# A nanobody against bacterial L-rhamnose mutarotase

The binder covered a patch of bacterial L-rhamnose mutarotase made up of a helical stretch, the neighbouring strands and a loop near the C-terminus. This surface mixes aromatic, methionine and alanine side chains with charged glutamates and lysines. All structures and outcomes here were computed, and none was measured in a binding experiment.

Target sequence: MQKFGQVIRLKPEHYDEYVKAHAEVWPEVLAQIKASHIQNYSIFHHDGLLFAYFEYVGHDFEGDMAAMAADPITQKWWAWMKPMQQPLPEAGEAWWQNMEQVFELN

Starting nanobody (VHH): QVQLQESGGGLVQPGGSLRLSCAASGSIKSRVFMGWYRQVPGKERELVATISDAGITVFADSARGRFTISRGNAKNTVYLQMNNLKPEDTAVYYCWSQNEWFAGRDTWGQGTQVTVSS

The two are predicted to dock like this:
């Protein structure tokens, strides 16, 4: 199992739209996330930042991410979500900034 | 910024072949995924094929067995070989790339027309 913590900025003018969209995520998007072996996926907002946590429990990460990236409904969802987001300056080429895990209790 | 330039579209008879090419340029160094989508006017854009930098391919059912996808070694290019073309393959074909395995930056080309007509 791999654990991921990520952060990105949410543009303030898009807060209401982003939150409303995530209250009713398209069923096909949810199905692809599950099919790609992602679980316990949560997104939190504070002070213009979105914090995501999720777990990967598959055995073929590259294959599972390739299937997600190729999915047309996921692509439509990302085309709607990404314009509302702003990568952090320190992210370089990344969209979401990966965060270092500094504590774990199993 | 990454830019994508398609080439190789055109008019072909049913049963014929075309090879599409796409070259990526710009400042982003990683292009984890490259691929092709197509769109018929009035319809949604749909998958044709994608290929990762690790060589993992995904094909739409309509393309599987007739089309192949490849990447240039050490180059930022992707090729779509389309064989046994049918009138249903008529569409604008868009090159696509994403720079990360999960929810990365997307780039789209301007599209190239493929027309399959007798």
């Amino acid at each position: 199992m791999q654990k991921f913590g990520q952060v990105i900025r949410l543009k303030p003018e898009h807060y209401d739209e982003y939150v409303k969209a995530h209250a009713e995520v398209w069923p096909e998007v949810l199905a692809q996330i599950k099919a790609s072996h992602i679980q316990n996926y949560s997104i939190f907002h504070h002070d213009g930042l979105l914090f995501a946590y999720f777990e990967y429990v598959g055995h073929d990460f590259e294959g599972d991410m390739a299937a997600m990236a190729a999915d047309p409904i996921t692509q439509k969802w990302w085309a709607w979500m990404k314009p509302m987001q702003q990568p952090l300056p320190e992210a370089g080429e990344a969209w979401w900034q990966n965060m270092e895990q500094v504590f774990e209790l199993n | 910024q990454v830019q994508l330039q398609e080439s190789g579209g055109g008019l072909v008879q049913p049963g014929g072949s075309l090879r599409l090419s796409c070259a990526a340029s710009g400042s982003i160094k990683s292009r984890v995924f490259m691929g092709w989508y197509r769109q018929v006017p009035g319809k949604e854009r749909e998958l044709v094929a994608t290929i990762s930098d690790a060589g993992i391919t995904v094909f739409a059912d309509s393309a599987r067995g007739r089309f192949t996808i490849s990447r240039g070694n050490a180059k930022n290019t992707v090729y779509l070989q389309m064989n046994n073309l049918k009138p249903e393959d008529t569409a604008v074909y868009y090159c696509w790339s994403q720079n990360e395995w999960f929810a990365g930056r997307d780039t789209w080309g301007q599209g190239t027309q493929v027309t399959v007509s007798s």

Residues are numbered sequentially along each chain, without an antibody numbering scheme. Swaps always refer to the binder. Each round was built on and compared with the best design up to that point, called the reference, which at first was the starting nanobody.

## Round 1: W96S + A103F

W96S + A103F was predicted to bind much more weakly. In the reference, these CDR3 positions rested against the target's Q75 and W78, respectively. The variant could not be placed reliably, and either removing a large ring at 96 or adding one at 103 may have spoiled the fit.

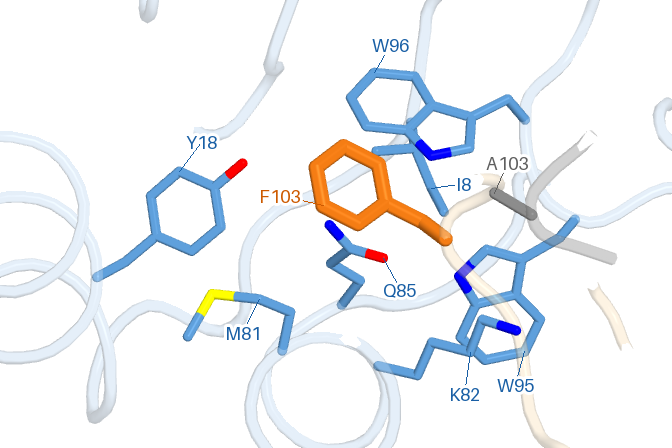
A103F laid onto the earlier pose near target K82, W95 and W96, with the old side chain gray, the new one orange and target residues blue. Throughout, dashed lines are the polar contacts of just the one model drawn; the description keeps to bonds found in a majority of the models.

## Round 2: F33L + R105W

With F33L + R105W, the modelled interface deteriorated sharply. F33 in CDR1 had covered target M65, A66 and A69, while R105 in CDR3 had hydrogen-bonded to the backbone of target E93 and A94. Leucine offers less surface and tryptophan cannot reproduce arginine's bonding pattern, which may explain why no dependable pose emerged.

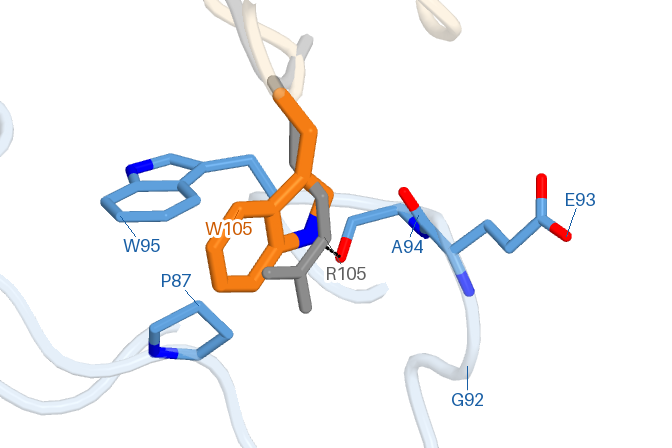
R105W beside target G92, E93, A94 and W95.

## Round 3: V32Y

V32Y lowered the predicted affinity. Neither valine nor tyrosine at this CDR1 position kept steady contact with the target, so the effect was probably indirect. Binder Q98 gained a hydrogen bond to target Q75, but binder E44, W96 and F102 lost their packing against target K76, Q75 and I38, respectively.

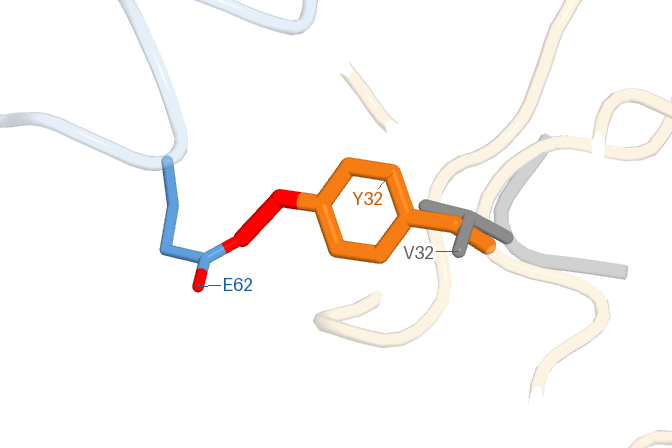
V32Y with target E62.

## Round 4: I56Y + W101L

I56Y + W101L was predicted to bind more weakly. In CDR2, Y56 kept isoleucine's contacts with target E62 and G63 and added a hydrogen bond to D60. In CDR3, L101 still met target F61, E62 and M65, though with a smaller side chain. Binder E44, T50 and W96 lost packing elsewhere, and the new hydrogen bond apparently did not compensate.

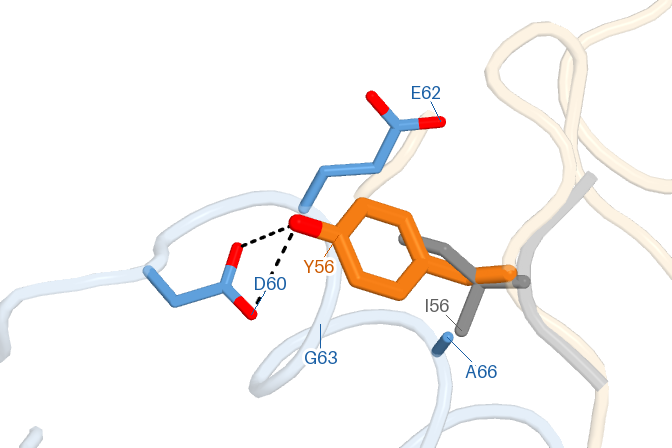
I56Y near target D60, E62, G63 and A66.

## Round 5: F33L + F102P + D106L

Predicted affinity fell steeply with F33L + F102P + D106L. F102 in CDR3 had nestled among target I38, Y41, F54, M65 and M68, and D106 had formed a salt bridge with target K82. The swaps removed that ring, that charge and the F33 ring together, so the uncertain placement that followed cannot be traced to any one.

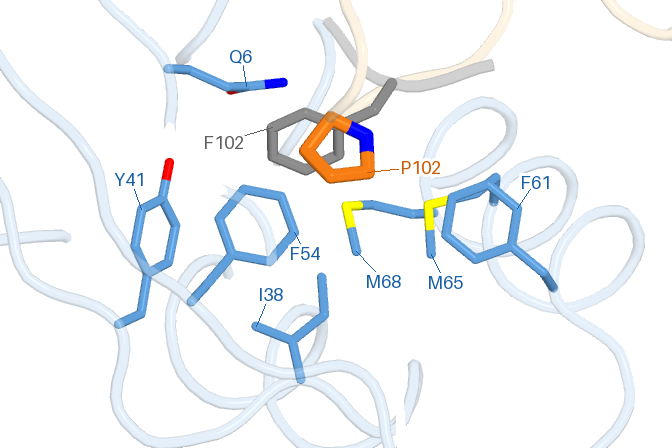
F102P among target I38, Y41, F54, M65 and M68.

## Round 6: G104L + R105L

G104L + R105L made the modelled interface much worse, leaving no trustworthy pose. G104 in CDR3 had hydrogen-bonded through its backbone to target K82, an arrangement that may need glycine's small size or flexibility. Leucine at 105 also lacked the donors with which arginine had held the target loop.

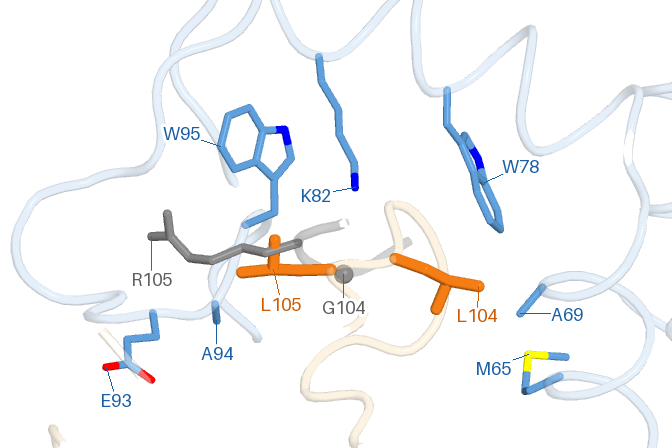
G104L and R105L near target W78, K82, E93 and W95.

## Round 7: S30N + Q98E + F102L

The design carrying S30N + Q98E + F102L was expected to bind far more weakly. S30 in CDR1 had only grazed target E93, and Q98 in CDR3 had lightly touched A69, Q75, W78 and K82. Shrinking the well-surrounded F102 or adding a charge at 98 could each have contributed, but the pose was too uncertain to tell.

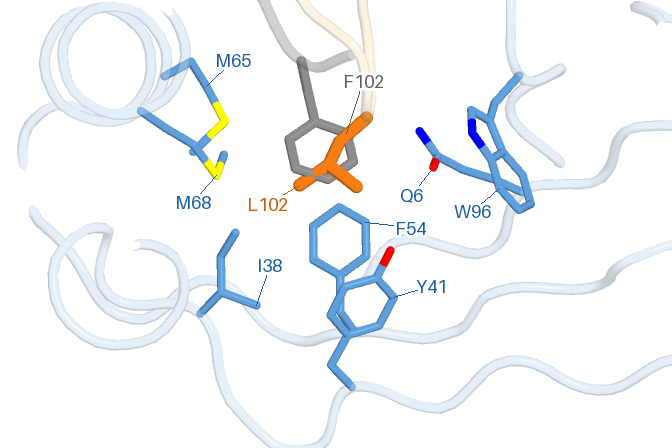
F102L among target Y41, F54, M65 and M68.

## Round 8: A54H + E100V

For A54H + E100V, predicted affinity was much lower. A54 in CDR2 had just reached target E62, and E100 in CDR3 had leaned on target A94. These modest contacts do not explain why the variant could not be docked with confidence.

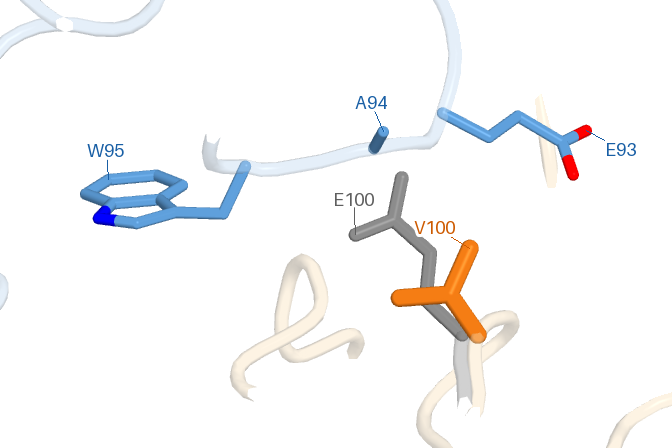
E100V beside target E93, A94 and W95.

## Round 9: F102E

F102E alone caused a large deterioration of the modelled interface, and no reliable pose remained. Phenylalanine had filled a largely hydrophobic pocket lined by target Y41, F54, M65 and M68. A carboxylate there would probably shed its water without finding a compensating charge.

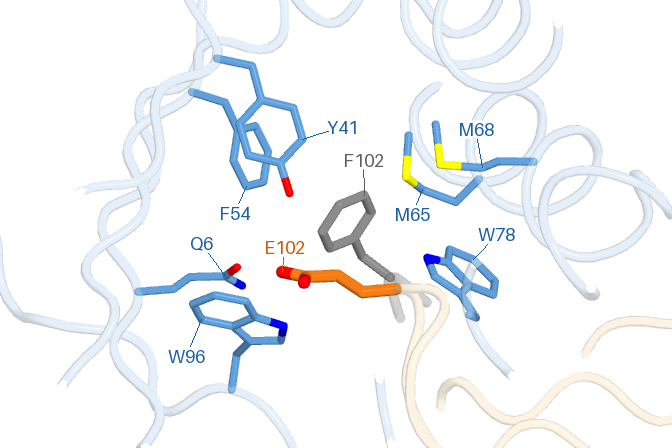
F102E laid onto the earlier pose among target Y41, F54, M65 and M68.

## Round 10: A103I

A103I was predicted to bind more tightly and became the reference. Alanine had touched target W78, whereas isoleucine also reached target W96. Extra nonpolar contact with these tryptophans plausibly outweighed the loss of packing between binder E44 and target K76.

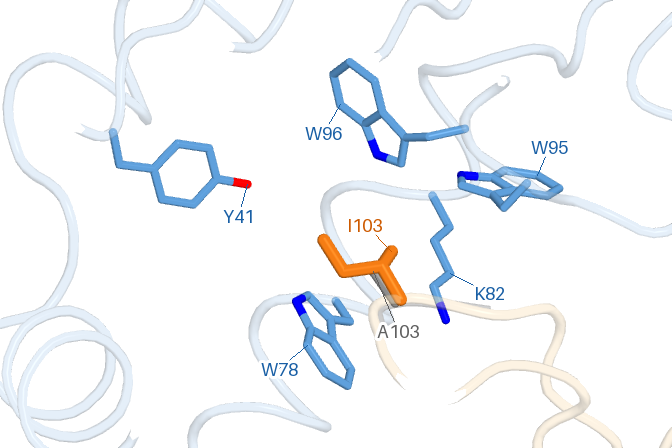
A103I near target W78, K82, W95 and W96.

## Round 11: V32Y + Q98M

With V32Y + Q98M, the modelled interface improved greatly, and both swaps were carried forward. M98 settled against target W78, which glutamine had only brushed, and its flexible, nonpolar chain suits an aromatic face. Y32 made just a glancing contact with target E62. Binder W101 gained target F4 but lost E62, while F102 lost M65. Since V32Y had been unfavorable in round 3, methionine is the likelier contributor, though it was never tried alone.

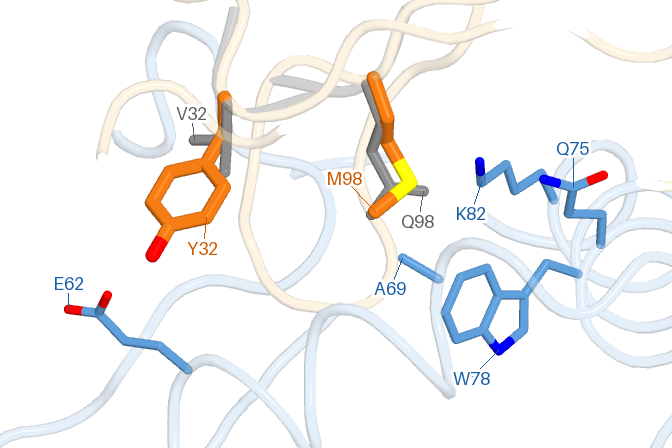
Q98M and V32Y with target E62, A69, Q75 and W78.

## Round 12: F33M + M98L + I103F

F33M + M98L + I103F gave a far lower predicted affinity and no convincing pose. F33 had lain over target A66 and A69, M98 against W78, and I103 against W78 and W96. All the replacements were hydrophobic, which suggests that shape mattered at one or more of these sites.

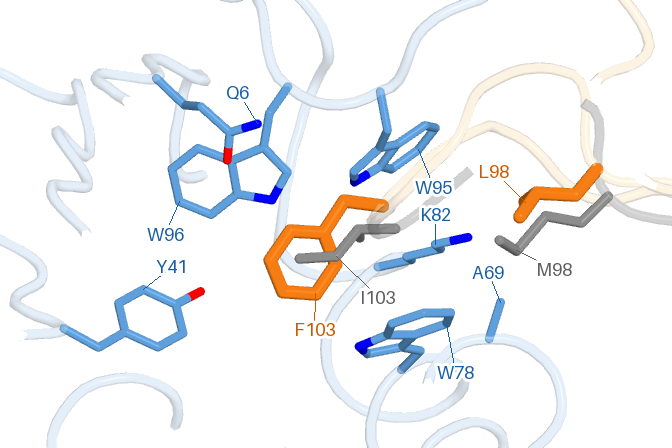
I103F and M98L near target A69, W78 and W96.

## Round 13: R105K + D106I

R105K + D106I was predicted to bind much more weakly. Arginine had hydrogen-bonded to the backbone of target G92, E93 and A94 and lain against W95, but lysine merely skimmed K82. I106 replaced the salt bridge to target K82 with faint contacts. Keeping a positive charge at 105 did not preserve the hold on the loop, at least with D106 also gone.

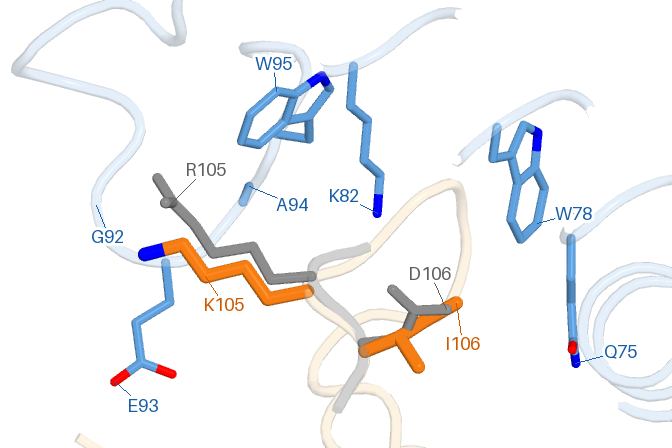
R105K and D106I near target K82, G92, E93, A94 and W95.

## Round 14: A54G + N99P + R105L

The modelled interface deteriorated greatly with A54G + N99P + R105L. Position 54 remained at the fringe of target E62. In CDR3, P99 lost asparagine's hydrogen bond to the target E93 backbone, and L105 kept contact with target W95 but none of arginine's hydrogen bonds. Nonpolar contact alone seemed insufficient to hold this loop.

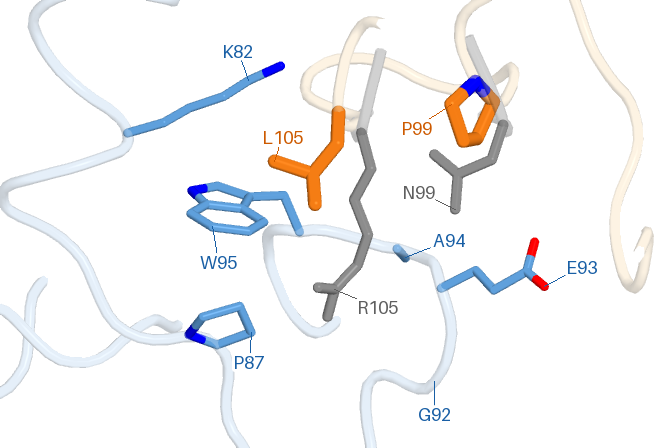
R105L and N99P beside target G92, E93, A94 and W95.

## Round 15: F102N + G104D

After F102N + G104D, predicted affinity was far lower and the binder's position was unresolved. F102 had contacted target Y41, F54 and M68, and the G104 backbone had bonded to K82. Although aspartate could in principle pair with that lysine, it may instead have crowded the turn as the pocket lost its ring.

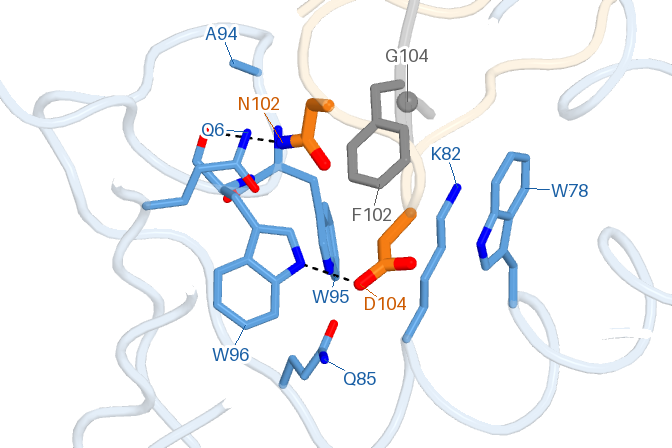
F102N and G104D near target Q6, W78, K82 and W96.

## Round 16: K29R + I103P

K29R + I103P was expected to bind much more weakly, with no credible pose. K29 in CDR1 had bonded to target E93 through its backbone, which arginine could also do. Proline is therefore the more suspect swap, as it restricts the CDR3 backbone where I103 had met target W78 and W96.

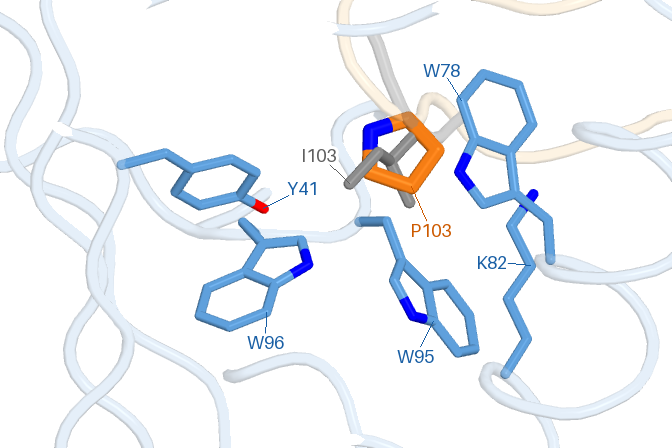
I103P near target W78, K82, W95 and W96.

## Round 17: R31Q + E100D + I103A

R31Q + E100D + I103A raised the predicted affinity and became the reference. Position 31 in CDR1 stayed clear of the target, and D100 kept glutamate's contact with target A94. The restored A103 retained target W78, gave up W96 and gained a backbone hydrogen bond to K82.

Binder F102 now reached target W96 but lost Y41, M98 gained A69, and R105 lost some of its hold on G92 and E93. CDR3 may have reseated so that isoleucine was no longer needed, but no single swap can be credited.

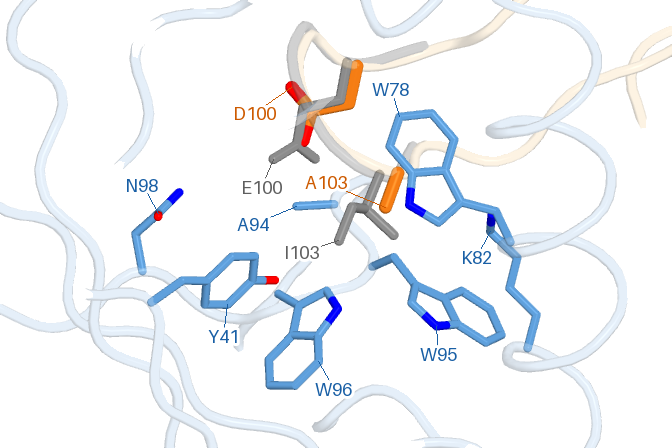
I103A and E100D near target W78, K82, A94 and W96.

## Round 18: N99G + D100S

With N99G + D100S, the modelled interface deteriorated. S100 still met target A94, but G99 lost the hydrogen bond to the target E93 backbone, as did R105. Binder D53 also came close to the like-charged target E62. A looser loop and this repulsion may have outweighed new packing by binder F33 and W101.

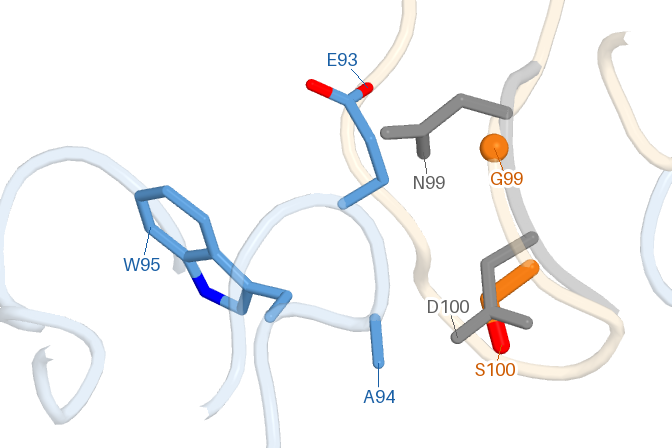
N99G and D100S beside target E93, A94 and W95.

## Round 19: D100N + F102N

D100N + F102N was predicted to bind more weakly. N100 scarcely reached target A94. N102 hydrogen-bonded to target Q6 but gave up phenylalanine's packing against Q6, F54, M68 and W96. The pocket could apparently accommodate a neutral amide, though probably as a poor substitute for the ring.

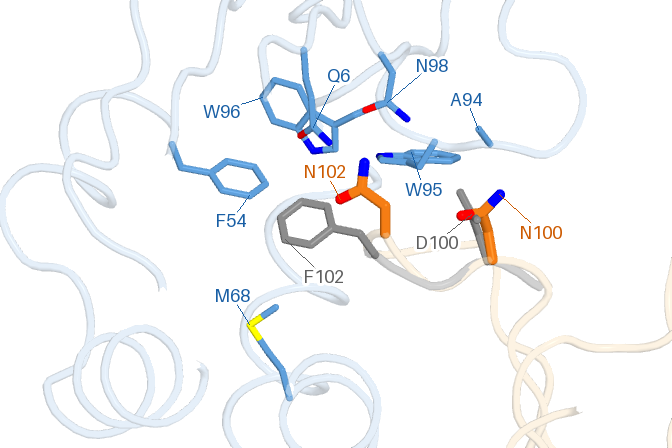
F102N and D100N near target Q6, F54, M68, A94 and W96.

## The final design

The best design came from round 17 and carried R31Q + V32Y + Q98M + E100D relative to the start, with position 103 back at alanine. It was predicted to bind far more tightly than the starting nanobody, and its interface was modelled with confidence.

Final sequence: QVQLQESGGGLVQPGGSLRLSCAASGSIKSQYFMGWYRQVPGKERELVATISDAGITVFADSARGRFTISRGNAKNTVYLQMNNLKPEDTAVYYCWSMNDWFAGRDTWGQGTQVTVSS

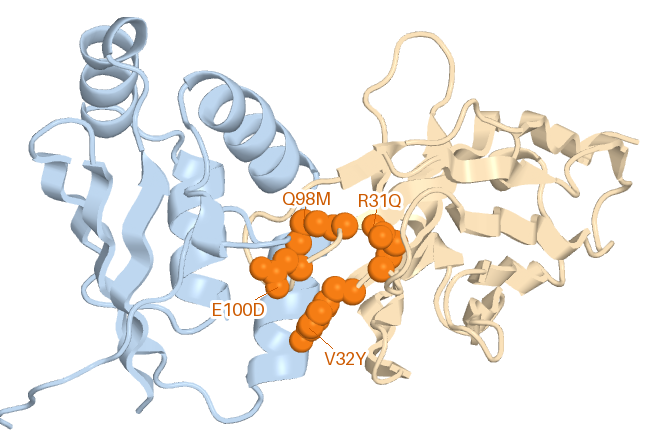
The final complex, with the target pale blue, the binder pale orange and side chains that differ from the start as orange spheres.

## What the target wants from a binder

The predictions favored a CDR3 with a nonpolar core. That meant phenylalanine at 102 against target F54, M68 and W96, tryptophan at 101 against F4, F61 and M65, and methionine at 98 against A69 and W78. Position 103 accepted alanine or isoleucine, depending on context. Binder F33, Y37, L47, V58 and W96 covered the target's helical face from A66 to Q75.

Around this core, the favored designs kept polar anchors: N99 and R105 bonded to the target E93 backbone, and the backbone around G104 bonded to target K82. They also kept acidic residues at 100 and 106.

The predictions argued most directly against glutamate at 102. Other replacements of F102, phenylalanine or proline at 103, a side chain at 104, and loss of F33, N99 or R105 also fared poorly, but only ever in combination with other swaps, so those cautions are less certain.